# Mutating an antibody Fv against a heavy-metal-associated domain

The target is a heavy-metal-associated domain-containing protein from Clostridium.

Target sequence: MKMKIFVGGMNCFHCVDCVSEALTDIGAKDVDVSYIKSFATIEIADDTTDKVIKSAIEDAGYEVLGLEQN

Starting Fv, numbered sequentially along each chain: VH: EVQLQQSGPGLVKPSQTLSLTCAISGDSISNSLNIWNWIRQSPSRGLEWLGRTFIYSIAFNDYAVSVKSRITINPDTSKNQFSLQLNSVTPEDTAVYYCARVPTDDDDDDGSYIYDVWGQGTMVTVSS VL: QAVVTQPASVSGSPGQSITISCTGTSSDTGYDILFSWYQQHPGKAPKLIIYETSKRPSGISYRFSGSKSGNTASLTISGLQAEDEANYYCSSNYYLKSFGGGTKVTVL

The two are predicted to dock like this:
């Protein structure tokens, strides 16, 4: 499934790498991070829960502002 | 032409809530290509970003760490405006408050984060 | 936090050119650092005068030009006029939502 994740706390360019690594570590593919628009888009397994995504982002030091399934 | 018009009281007592409104004309707050911001300016801290609101399917907010525990930004789509609430103010919150727009492109992640339209500013004094 | 550095003040005589520097942290990641500049007259809101390092919004005089070398941006005001007396702020796309400390331009 395709997901859009709104991420708070991305205030500089290096945050792109941190968020990308956190999402890749939970099995996300095709990770694209817009630090200007404060979201990431991913392809991930259909049985992935919102809790798994939120934990990955929060453990990296960021906040999940919202989630949308595309 | 896009214009931002601010309103709200200029004097707030310590420990009370600062409340401001930014009305938008010539554009829609629901335009998903635009990011709506609050910024303040004081002699001691210069220009300081406070937070922003995004509207896609629902509203999303992102706040500066320095004020995150006290700030709320609320979009109002029916009035085409967005508000700032800052709780538990102290004299250190005395500043000129601005709202400002950042335009974005559909899929352009490489552009600048630029404030192309600003409200007129509201001087807010926090004093007994 | 200020992540770009500007001089506190710059002055010049009418008709001269002046330059304001804005120095960010260095980047070696291949990331293209872009700068923007804002002009603020006393009692007024900031106004965007340069974006993407060297581009002028519609309505901004050609007397304002921007450039960069490495991690340092420059705003140049040619043909200095009394109306150019203002504060000037820079920001970069490397650190979002941050401004320089500002430079006061005085026209002598």
């Amino acid at each position: 499934m395709k997901m859009k994740i709104f991420v708070g706390g991305m205030n500089c360019f290096h945050c792109v790498d941190c968020v990308s690594e956190a999402l890749t570590d939970i099995g996300a593919k095709d990770v694209d991070v817009s630090y200007i628009k404060s979201f990431a888009t991913i392809e991930i397994a259909d049985d992935t829960t919102d809790k798994v995504i939120k934990s990955a982002i929060e453990d990296a030091g960021y906040e999940v502002l919202g989630l949308e399934q595309n | 032409e896009v214009q931002l018009q601010q309103s709200g009281p200029g004097l707030v007592k310590p420990s009370q809530t600062l409340s401001l409104t930014c009305a938008i004309s010539g554009d829609s707050i629901s335009n998903s290509l635009n990011i709506w911001n609050w910024i303040r300016q004081s002699p001691s801290r210069g220009l300081e970003w406070l937070g922003r609101t995004f509207i896609y399917s629902i509203a999303f907010n992102d706040y500066a760490v320095s004020v995150k525990s006290r700030i709320t930004i609320n979009p109002d789509t029916s009035k085409n405006q967005f508000s700032l609430q800052l709780n538990s103010v102290t004299p250190e919150d005395t500043a000129v408050y601005y709202c400002a727009r950042v335009p974005t492109d559909d899929d352009d992640d490489d552009g600048s984060y630029i404030y192309d339209v600003w409200g007129q500013g509201t001087m807010v004094t926090v004093s007994s | 936090q200020a992540v770009v550095t500007q001089p506190a003040s710059v002055s010049g005589s009418p008709g001269q050119s002046i330059t304001i520097s804005c120095t960010g942290t260095s980047s070696d990641t291949g990331y293209d650092i872009l700068f923007s500049w804002y002009q603020q007259h006393p009692g007024k809101a900031p106004k965007l005068i340069i974006y993407e390092t060297s581009k002028r919004p519609s309505g901004i005089s050609y007397r304002f030009s921007g450039s960069k070398s490495g991690n340092t941006a420059s705003l140049t005001i040619s043909g200095l006029q009394a109306e150019d007396e203002a504060n000037y702020y820079c920001s970069s796309n490397y650190y979002l939502k941050s401004f320089g400390g500002g430079t006061k331009v005085t026209v002598l």

All structures and binding outcomes here are computed, not measured.

## 1. VH Pro103Val and VL Leu96Glu

VH Pro103 has no consistent target contact. VL Leu96 rests against target Tyr35 and Ile36, and its backbone hydrogen-bonds to that of Asn11.

Given these mutations, the variant is expected to fall short of the template, the best design so far. Val103 makes no lasting contact either, while Glu96 keeps only Tyr35, adding a hydrogen bond to it. Placing a carboxylate beside hydrophobic groups may be costly, though losing the proline could also matter.

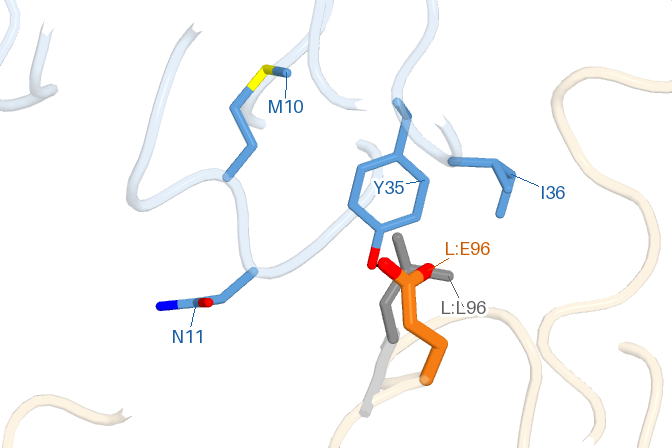
VL Leu96Glu near target Asn11, Tyr35 and Ile36, with the old side chain gray, the new one orange and target residues blue. Only one of the repeated predictions is pictured each time, with dashes for its possible hydrogen bonds; the text goes by what most predictions agree on, which may be fewer bonds.

## 2. VH Phe54Ile and VL Leu96Arg

VH Phe54, in CDR-H2, lies against target Lys37 and Ser38. VL Leu96, in CDR-L3, contacts target Asn11, Tyr35 and Ile36.

The modelled complex holds together about as tightly as the template's. Ile54 loses touch with the target, while Arg96 hydrogen-bonds to Ser38 and the backbones of Met10 and Tyr35. Gain and loss may cancel.

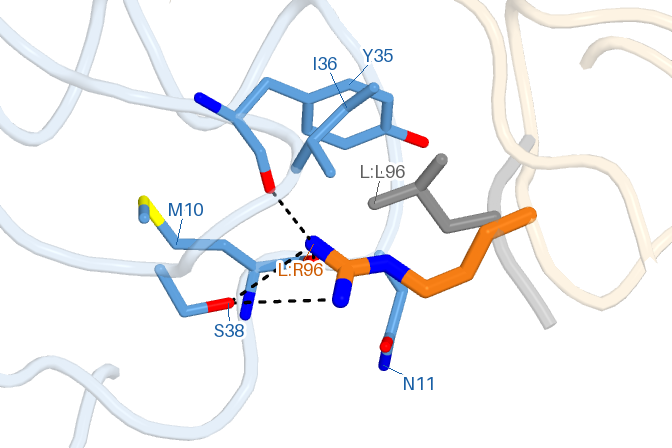
VL Leu96Arg with target Met10, Tyr35 and Ser38.

## 3. VH Asp105Glu and VH Gly111Thr

In CDR-H3, the backbone of Asp105 hydrogen-bonds to target Lys37, and Gly111 grazes target Ile36.

Modelled in complex, the variant is seemingly no different as a binder. Both contacts persist, and a backbone bond plausibly depends little on side-chain length.

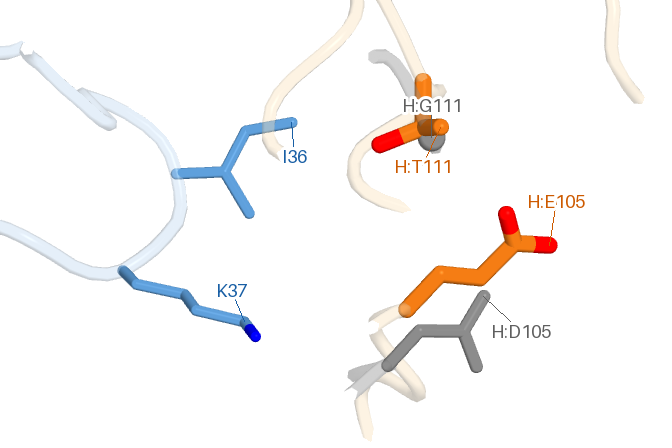
VH Asp105Glu and Gly111Thr beside target Ile36 and Lys37.

## 4. VH Tyr113Glu and VL Asn93Val

VH Tyr113 leans on target Ile36, and VL Asn93 bonds through its backbone to target Tyr35.

Should both mutations be made, recognition is predicted to deteriorate. Val93 meets Phe13 but loses the Tyr35 bond. Glu113 only brushes Ile36, which VL Leu96 also releases. Uncovering this hydrophobic target residue is a likely cost.

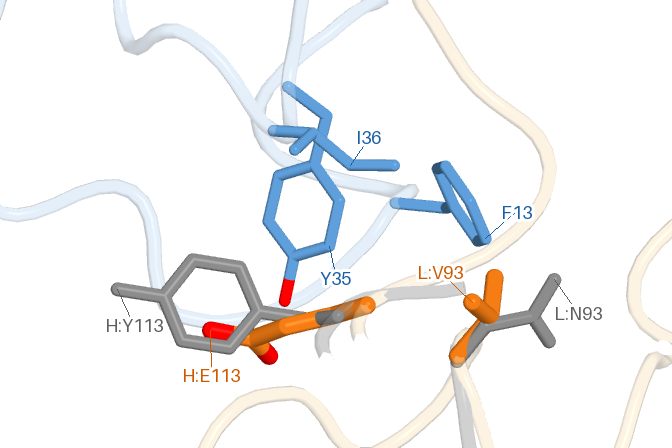
VL Asn93Val and VH Tyr113Glu with target Phe13, Tyr35 and Ile36.

## 5. VH Thr104Ile and VH Gly111Trp

VH Thr104 sits against target Lys37, while VH Gly111 skims target Ile36.

The binder bearing both is predicted to stick as well as the template. Ile104 gives up Lys37, Trp111 reaches Phe13, and VL Tyr94 gains a hydrogen bond to target His14. One patch of contact seems to be traded for another.

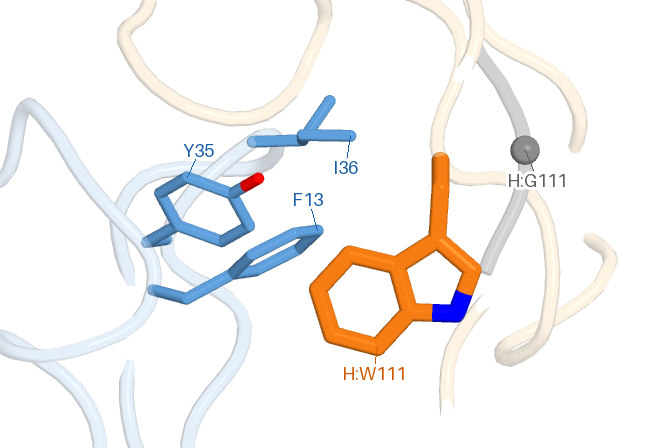
VH Gly111Trp near target Phe13, Tyr35 and Ile36.

## 6. VH Tyr56Glu and VL Leu96Arg

VH Tyr56 touches Phe6 on a target strand, and VL Leu96 sits by target Asn11, Tyr35 and Ile36.

With these mutations, predicted affinity holds. Glu56 stays on Phe6 and forms salt bridges with Lys4 and Lys37. Arg96 again bonds to Ser38 and nearby backbone, while VH Asp105 loses its Lys37 bond. The new polar contacts may only repay the cost of shedding water.

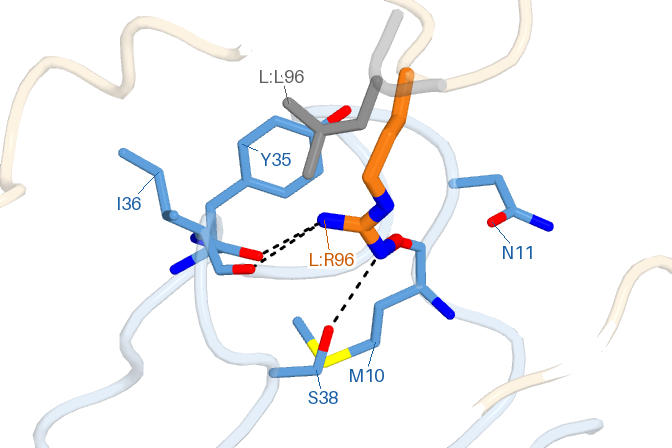
VL Leu96Arg among target Met10, Asn11, Tyr35, Ile36 and Ser38.

## 7. VH Phe60Tyr and VL Gly30Arg

VH Phe60 covers target Phe6 and Leu65. VL Gly30, in CDR-L1, has no regular partner.

Given this pair, the variant is expected to surpass the template, and it becomes the new one. Tyr60 keeps the ring contacts and adds a hydrogen bond to target Glu68, while Arg30 forms a salt bridge with the helical Asp17. Both engage acidic residues without sacrificing packing, so either could be responsible.

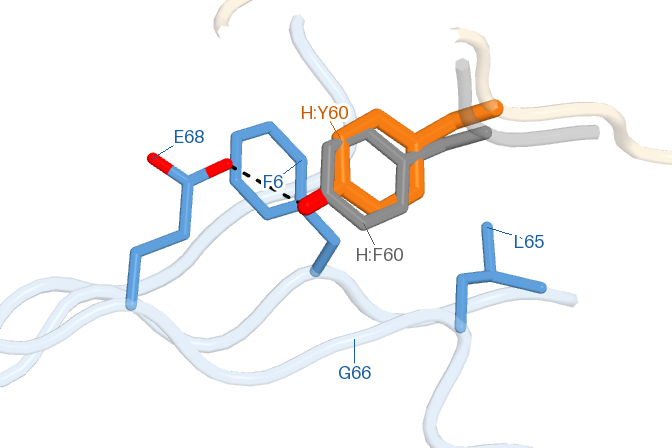
VH Phe60Tyr with target Phe6, Leu65 and Glu68.

## 8. VH Thr104Ile and VL Tyr94Leu

VH Thr104 contacts target Lys37. VL Tyr94 lies against target Phe13, their backbones hydrogen-bonded.

The complex is computed to be about as tight as the template's. Ile104 makes only glancing contacts, and Leu94 stays against Phe13 without the backbone bond. A bulky aliphatic side chain may be an adequate substitute for the ring.

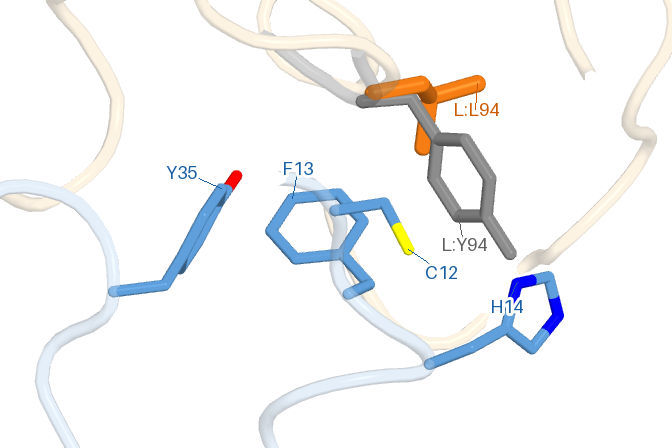
VL Tyr94Leu near target Cys12, Phe13 and His14.

## 9. VH Asp110Asn and VL Leu96Ala

VH Asp110 lightly touches target Phe13 and the stretch from Val33 to Ile36. VL Leu96 presses against target Asn11, Tyr35 and Ile36.

Modelled with the target, this variant is seemingly a stronger binder, and it takes over as template. Asn110 remains peripheral. Ala96 keeps the Asn11 backbone bond and the Tyr35 contact, and VH Asp62 gains contact with target Gly8. Removing a charge near hydrophobic residues may help, or alanine may allow closer seating; the contacts do not decide it.

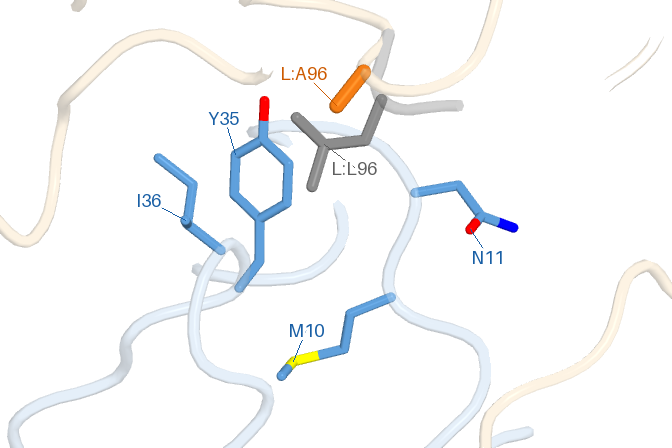
VL Leu96Ala with target Asn11, Tyr35 and Ile36.

## 10. VH Phe54Leu and VL Lys97Arg

In the current template, VH Phe54 touches target Phe6 and Ser38. VL Lys97 hydrogen-bonds to target Asn11 and the Met10 backbone.

Should these mutations be made, recognition is predicted to improve, so both are carried forward. Leu54 settles against Lys37, and Arg97 both bonds to and lies along Asn11. VH Thr104 gains target Ile36 and VH Tyr113 gains Tyr35. Snugger packing around that loop may outweigh the hydrogen bonds lost, including that of VL Ala96 to Asn11.

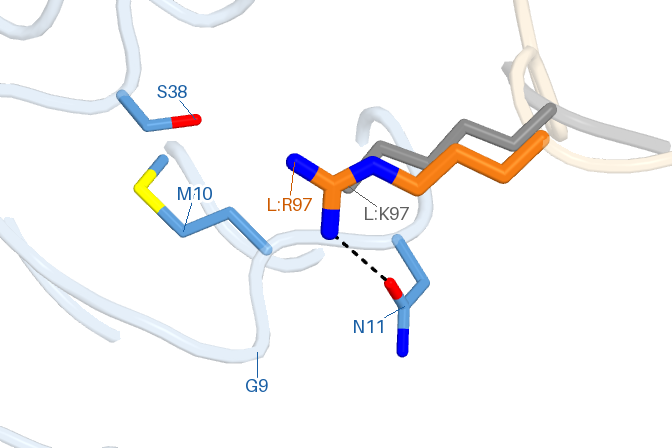
VL Lys97Arg beside target Met10, Asn11 and Ser38.

## 11. VH Ile35Tyr and VL Tyr31His

VH Ile35, in CDR-H1, meets target Ile36. VL Tyr31 rests on target Phe13 and hydrogen-bonds to Asp17.

The binder bearing this pair is expected to stick less well than the template. Tyr35 of VH contacts Lys37 instead of Ile36, His31 keeps Phe13 but loses Asp17, and VH Tyr113 leaves target Tyr35. Disturbed packing around the target loop is a plausible cause.

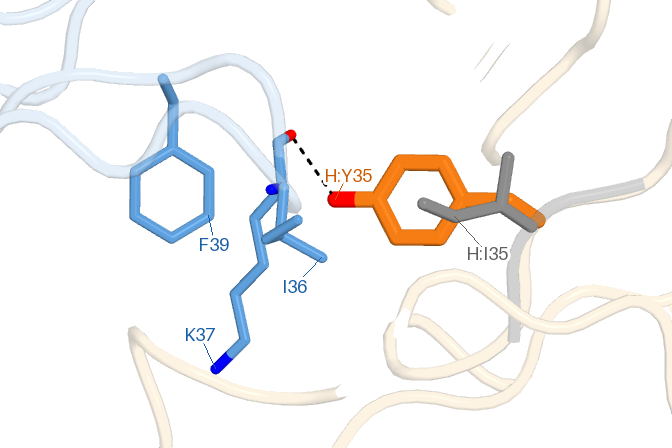
VH Ile35Tyr with target Ile36, Lys37 and Phe39.

## 12. VH Asp109Pro and VL Arg97Asn

VH Asp109 sits near the like-charged target Asp32, and VL Arg97 holds target Asn11.

After these mutations, computed affinity holds. Pro109 removes the charge, touches Lys37 and bonds through its backbone to Ser34. Asn97 scarcely reaches Asn11, and VH Tyr60 loses its Glu68 bond. Relief of repulsion may offset these losses.

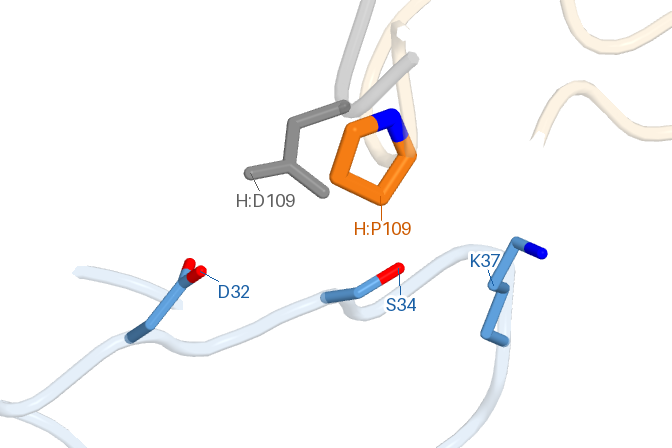
VH Asp109Pro near target Asp32, Ser34 and Lys37.

## 13. VL Arg30Gln and VL Tyr31Phe

Both original residues engage target Asp17, Arg30 by a salt bridge and Tyr31 by a hydrogen bond. Tyr31 also touches target Phe13.

Given these mutations, the variant is expected to equal the template. Both links to Asp17 vanish, while Phe31 stays against Phe13. Asp17 therefore seems dispensable, which hints that VH Tyr60 mattered more in variant 7.

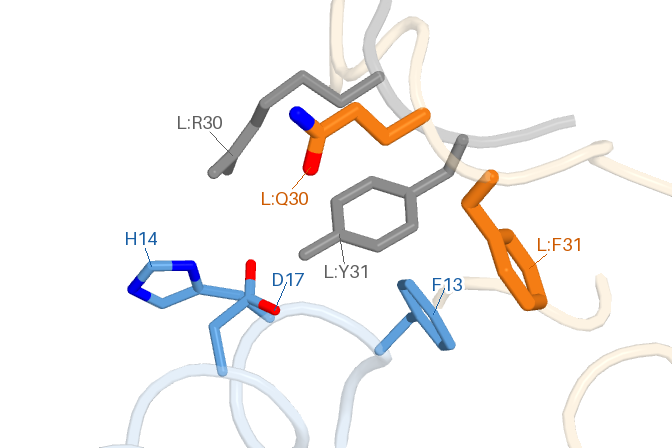
VL Arg30Gln and Tyr31Phe with target Phe13, His14 and Asp17.

## 14. VH Asp106Val and VH Gly111Trp

VH Asp106 forms a salt bridge with target Lys37, and VH Gly111 grazes target Phe13 and Ile36.

The predicted complex is about as tight as the template's. Val106 loses the bridge, and Trp111 makes only faint contact despite its size. This part of CDR-H3 probably contributes little through its side chains.

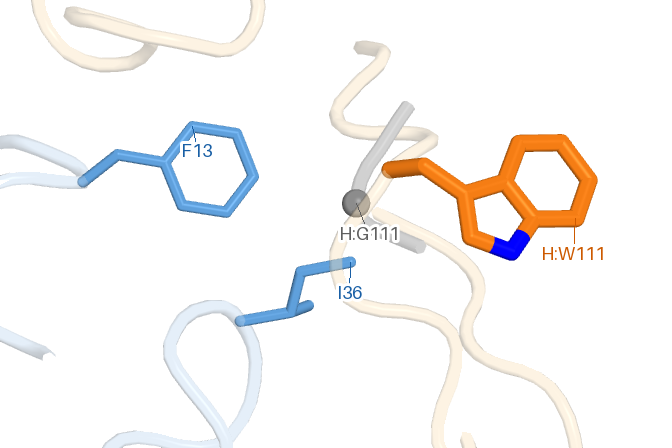
VH Gly111Trp beside target Phe13 and Ile36.

## 15. VH Tyr56Asp and VH Tyr60Phe

VH Tyr56 lies against target Lys4 and Phe6, hydrogen-bonding to the lysine. VH Tyr60 covers target Phe6, Leu65 and Gly66 and bonds to Glu68.

In the modelled complex, the variant is seemingly a weaker binder. Asp56 gains a salt bridge to Lys4 but sits near the like-charged Glu68, whose hydrogen bond Phe60 cannot supply. Since glutamate was tolerated at 56 in variant 6, the likely trouble is where the shorter aspartate places its charge, perhaps compounded by the missing hydroxyl.

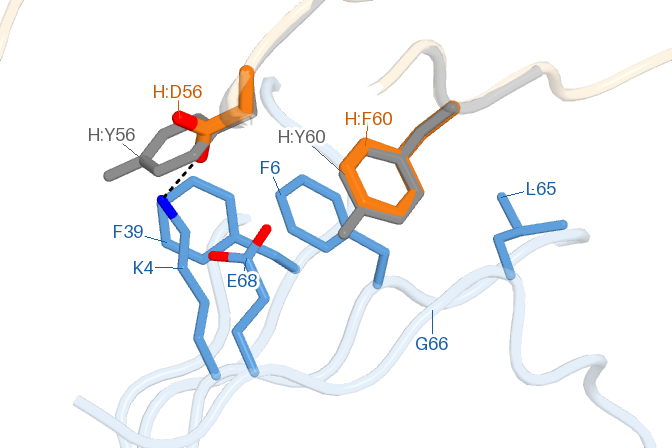
VH Tyr56Asp and Tyr60Phe with target Lys4, Phe6, Leu65 and Glu68.

## 16. VL Tyr94Ala and VL Arg97Lys

VL Tyr94 lies against target Phe13 and makes backbone bonds to Phe13 and Tyr35. VL Arg97 holds target Asn11.

Should both be changed, recognition is predicted to deteriorate. Ala94 keeps Phe13 but loses the Tyr35 bond, and Lys97 bonds to Asn11 without lying along it. The Ile36 and Tyr35 contacts gained in variant 10 disappear too. Leucine at 94 and asparagine at 97 were tolerated in other pairings, so lost bulk at 94 is a reasonable, unproven suspect.

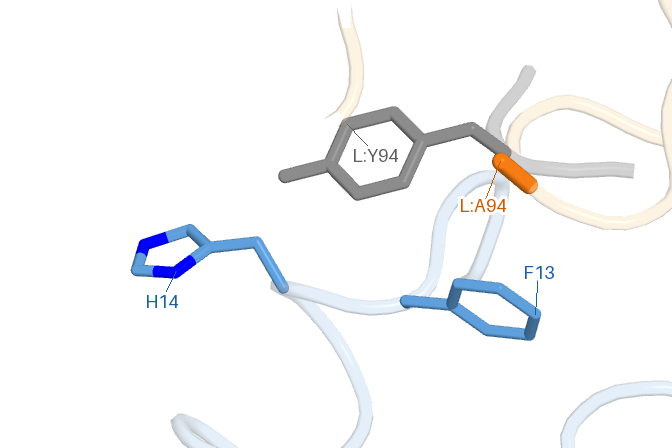
VL Tyr94Ala beside target Phe13 and His14.

## What the target wants from a binder

The best design is variant 10, which carries VH Phe54Leu, Phe60Tyr and Asp110Asn with VL Gly30Arg, Leu96Ala and Lys97Arg. It is predicted to bind far better than the starting Fv, with a confidently modelled interface.

Final sequence: VH: EVQLQQSGPGLVKPSQTLSLTCAISGDSISNSLNIWNWIRQSPSRGLEWLGRTLIYSIAYNDYAVSVKSRITINPDTSKNQFSLQLNSVTPEDTAVYYCARVPTDDDDDNGSYIYDVWGQGTMVTVSS VL: QAVVTQPASVSGSPGQSITISCTGTSSDTRYDILFSWYQQHPGKAPKLIIYETSKRPSGISYRFSGSKSGNTASLTISGLQAEDEANYYCSSNYYARSFGGGTKVTVL

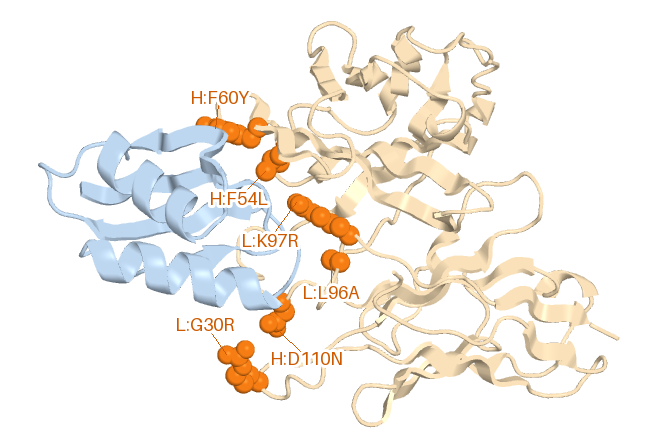
The whole final complex, with the target pale blue, the binder pale orange and side chains that differ from the start as orange spheres.

Because mutations came in pairs, individual preferences remain inferences. The predictions favor hydrophobic cover for the target's Tyr35 to Lys37 loop, supplied by Ile35, Leu54 and Tyr113 of VH and a small Ala96 in VL. Target Phe13 appears to suit an aromatic ring at VL 31 and a bulky residue at VL 94, while target Asn11 is well served by arginine at VL 97.

On the target's strands, the predictions favor tyrosines at VH 56 and 60, whose rings cover Phe6 and whose hydroxyls can reach Lys4 and Glu68. VH Arg52, Ser57 and Lys68 add polar links to target Ser38, Glu68 and Glu63, respectively, but go untested.

The predictions disfavor variants that put glutamate at VL 96 or VH 113, aspartate at VH 56, tyrosine at VH 35 or alanine at VL 94. Salt bridges to target Asp17 and Lys37 appear optional, and extra bulk at VH 111 brings no evident gain.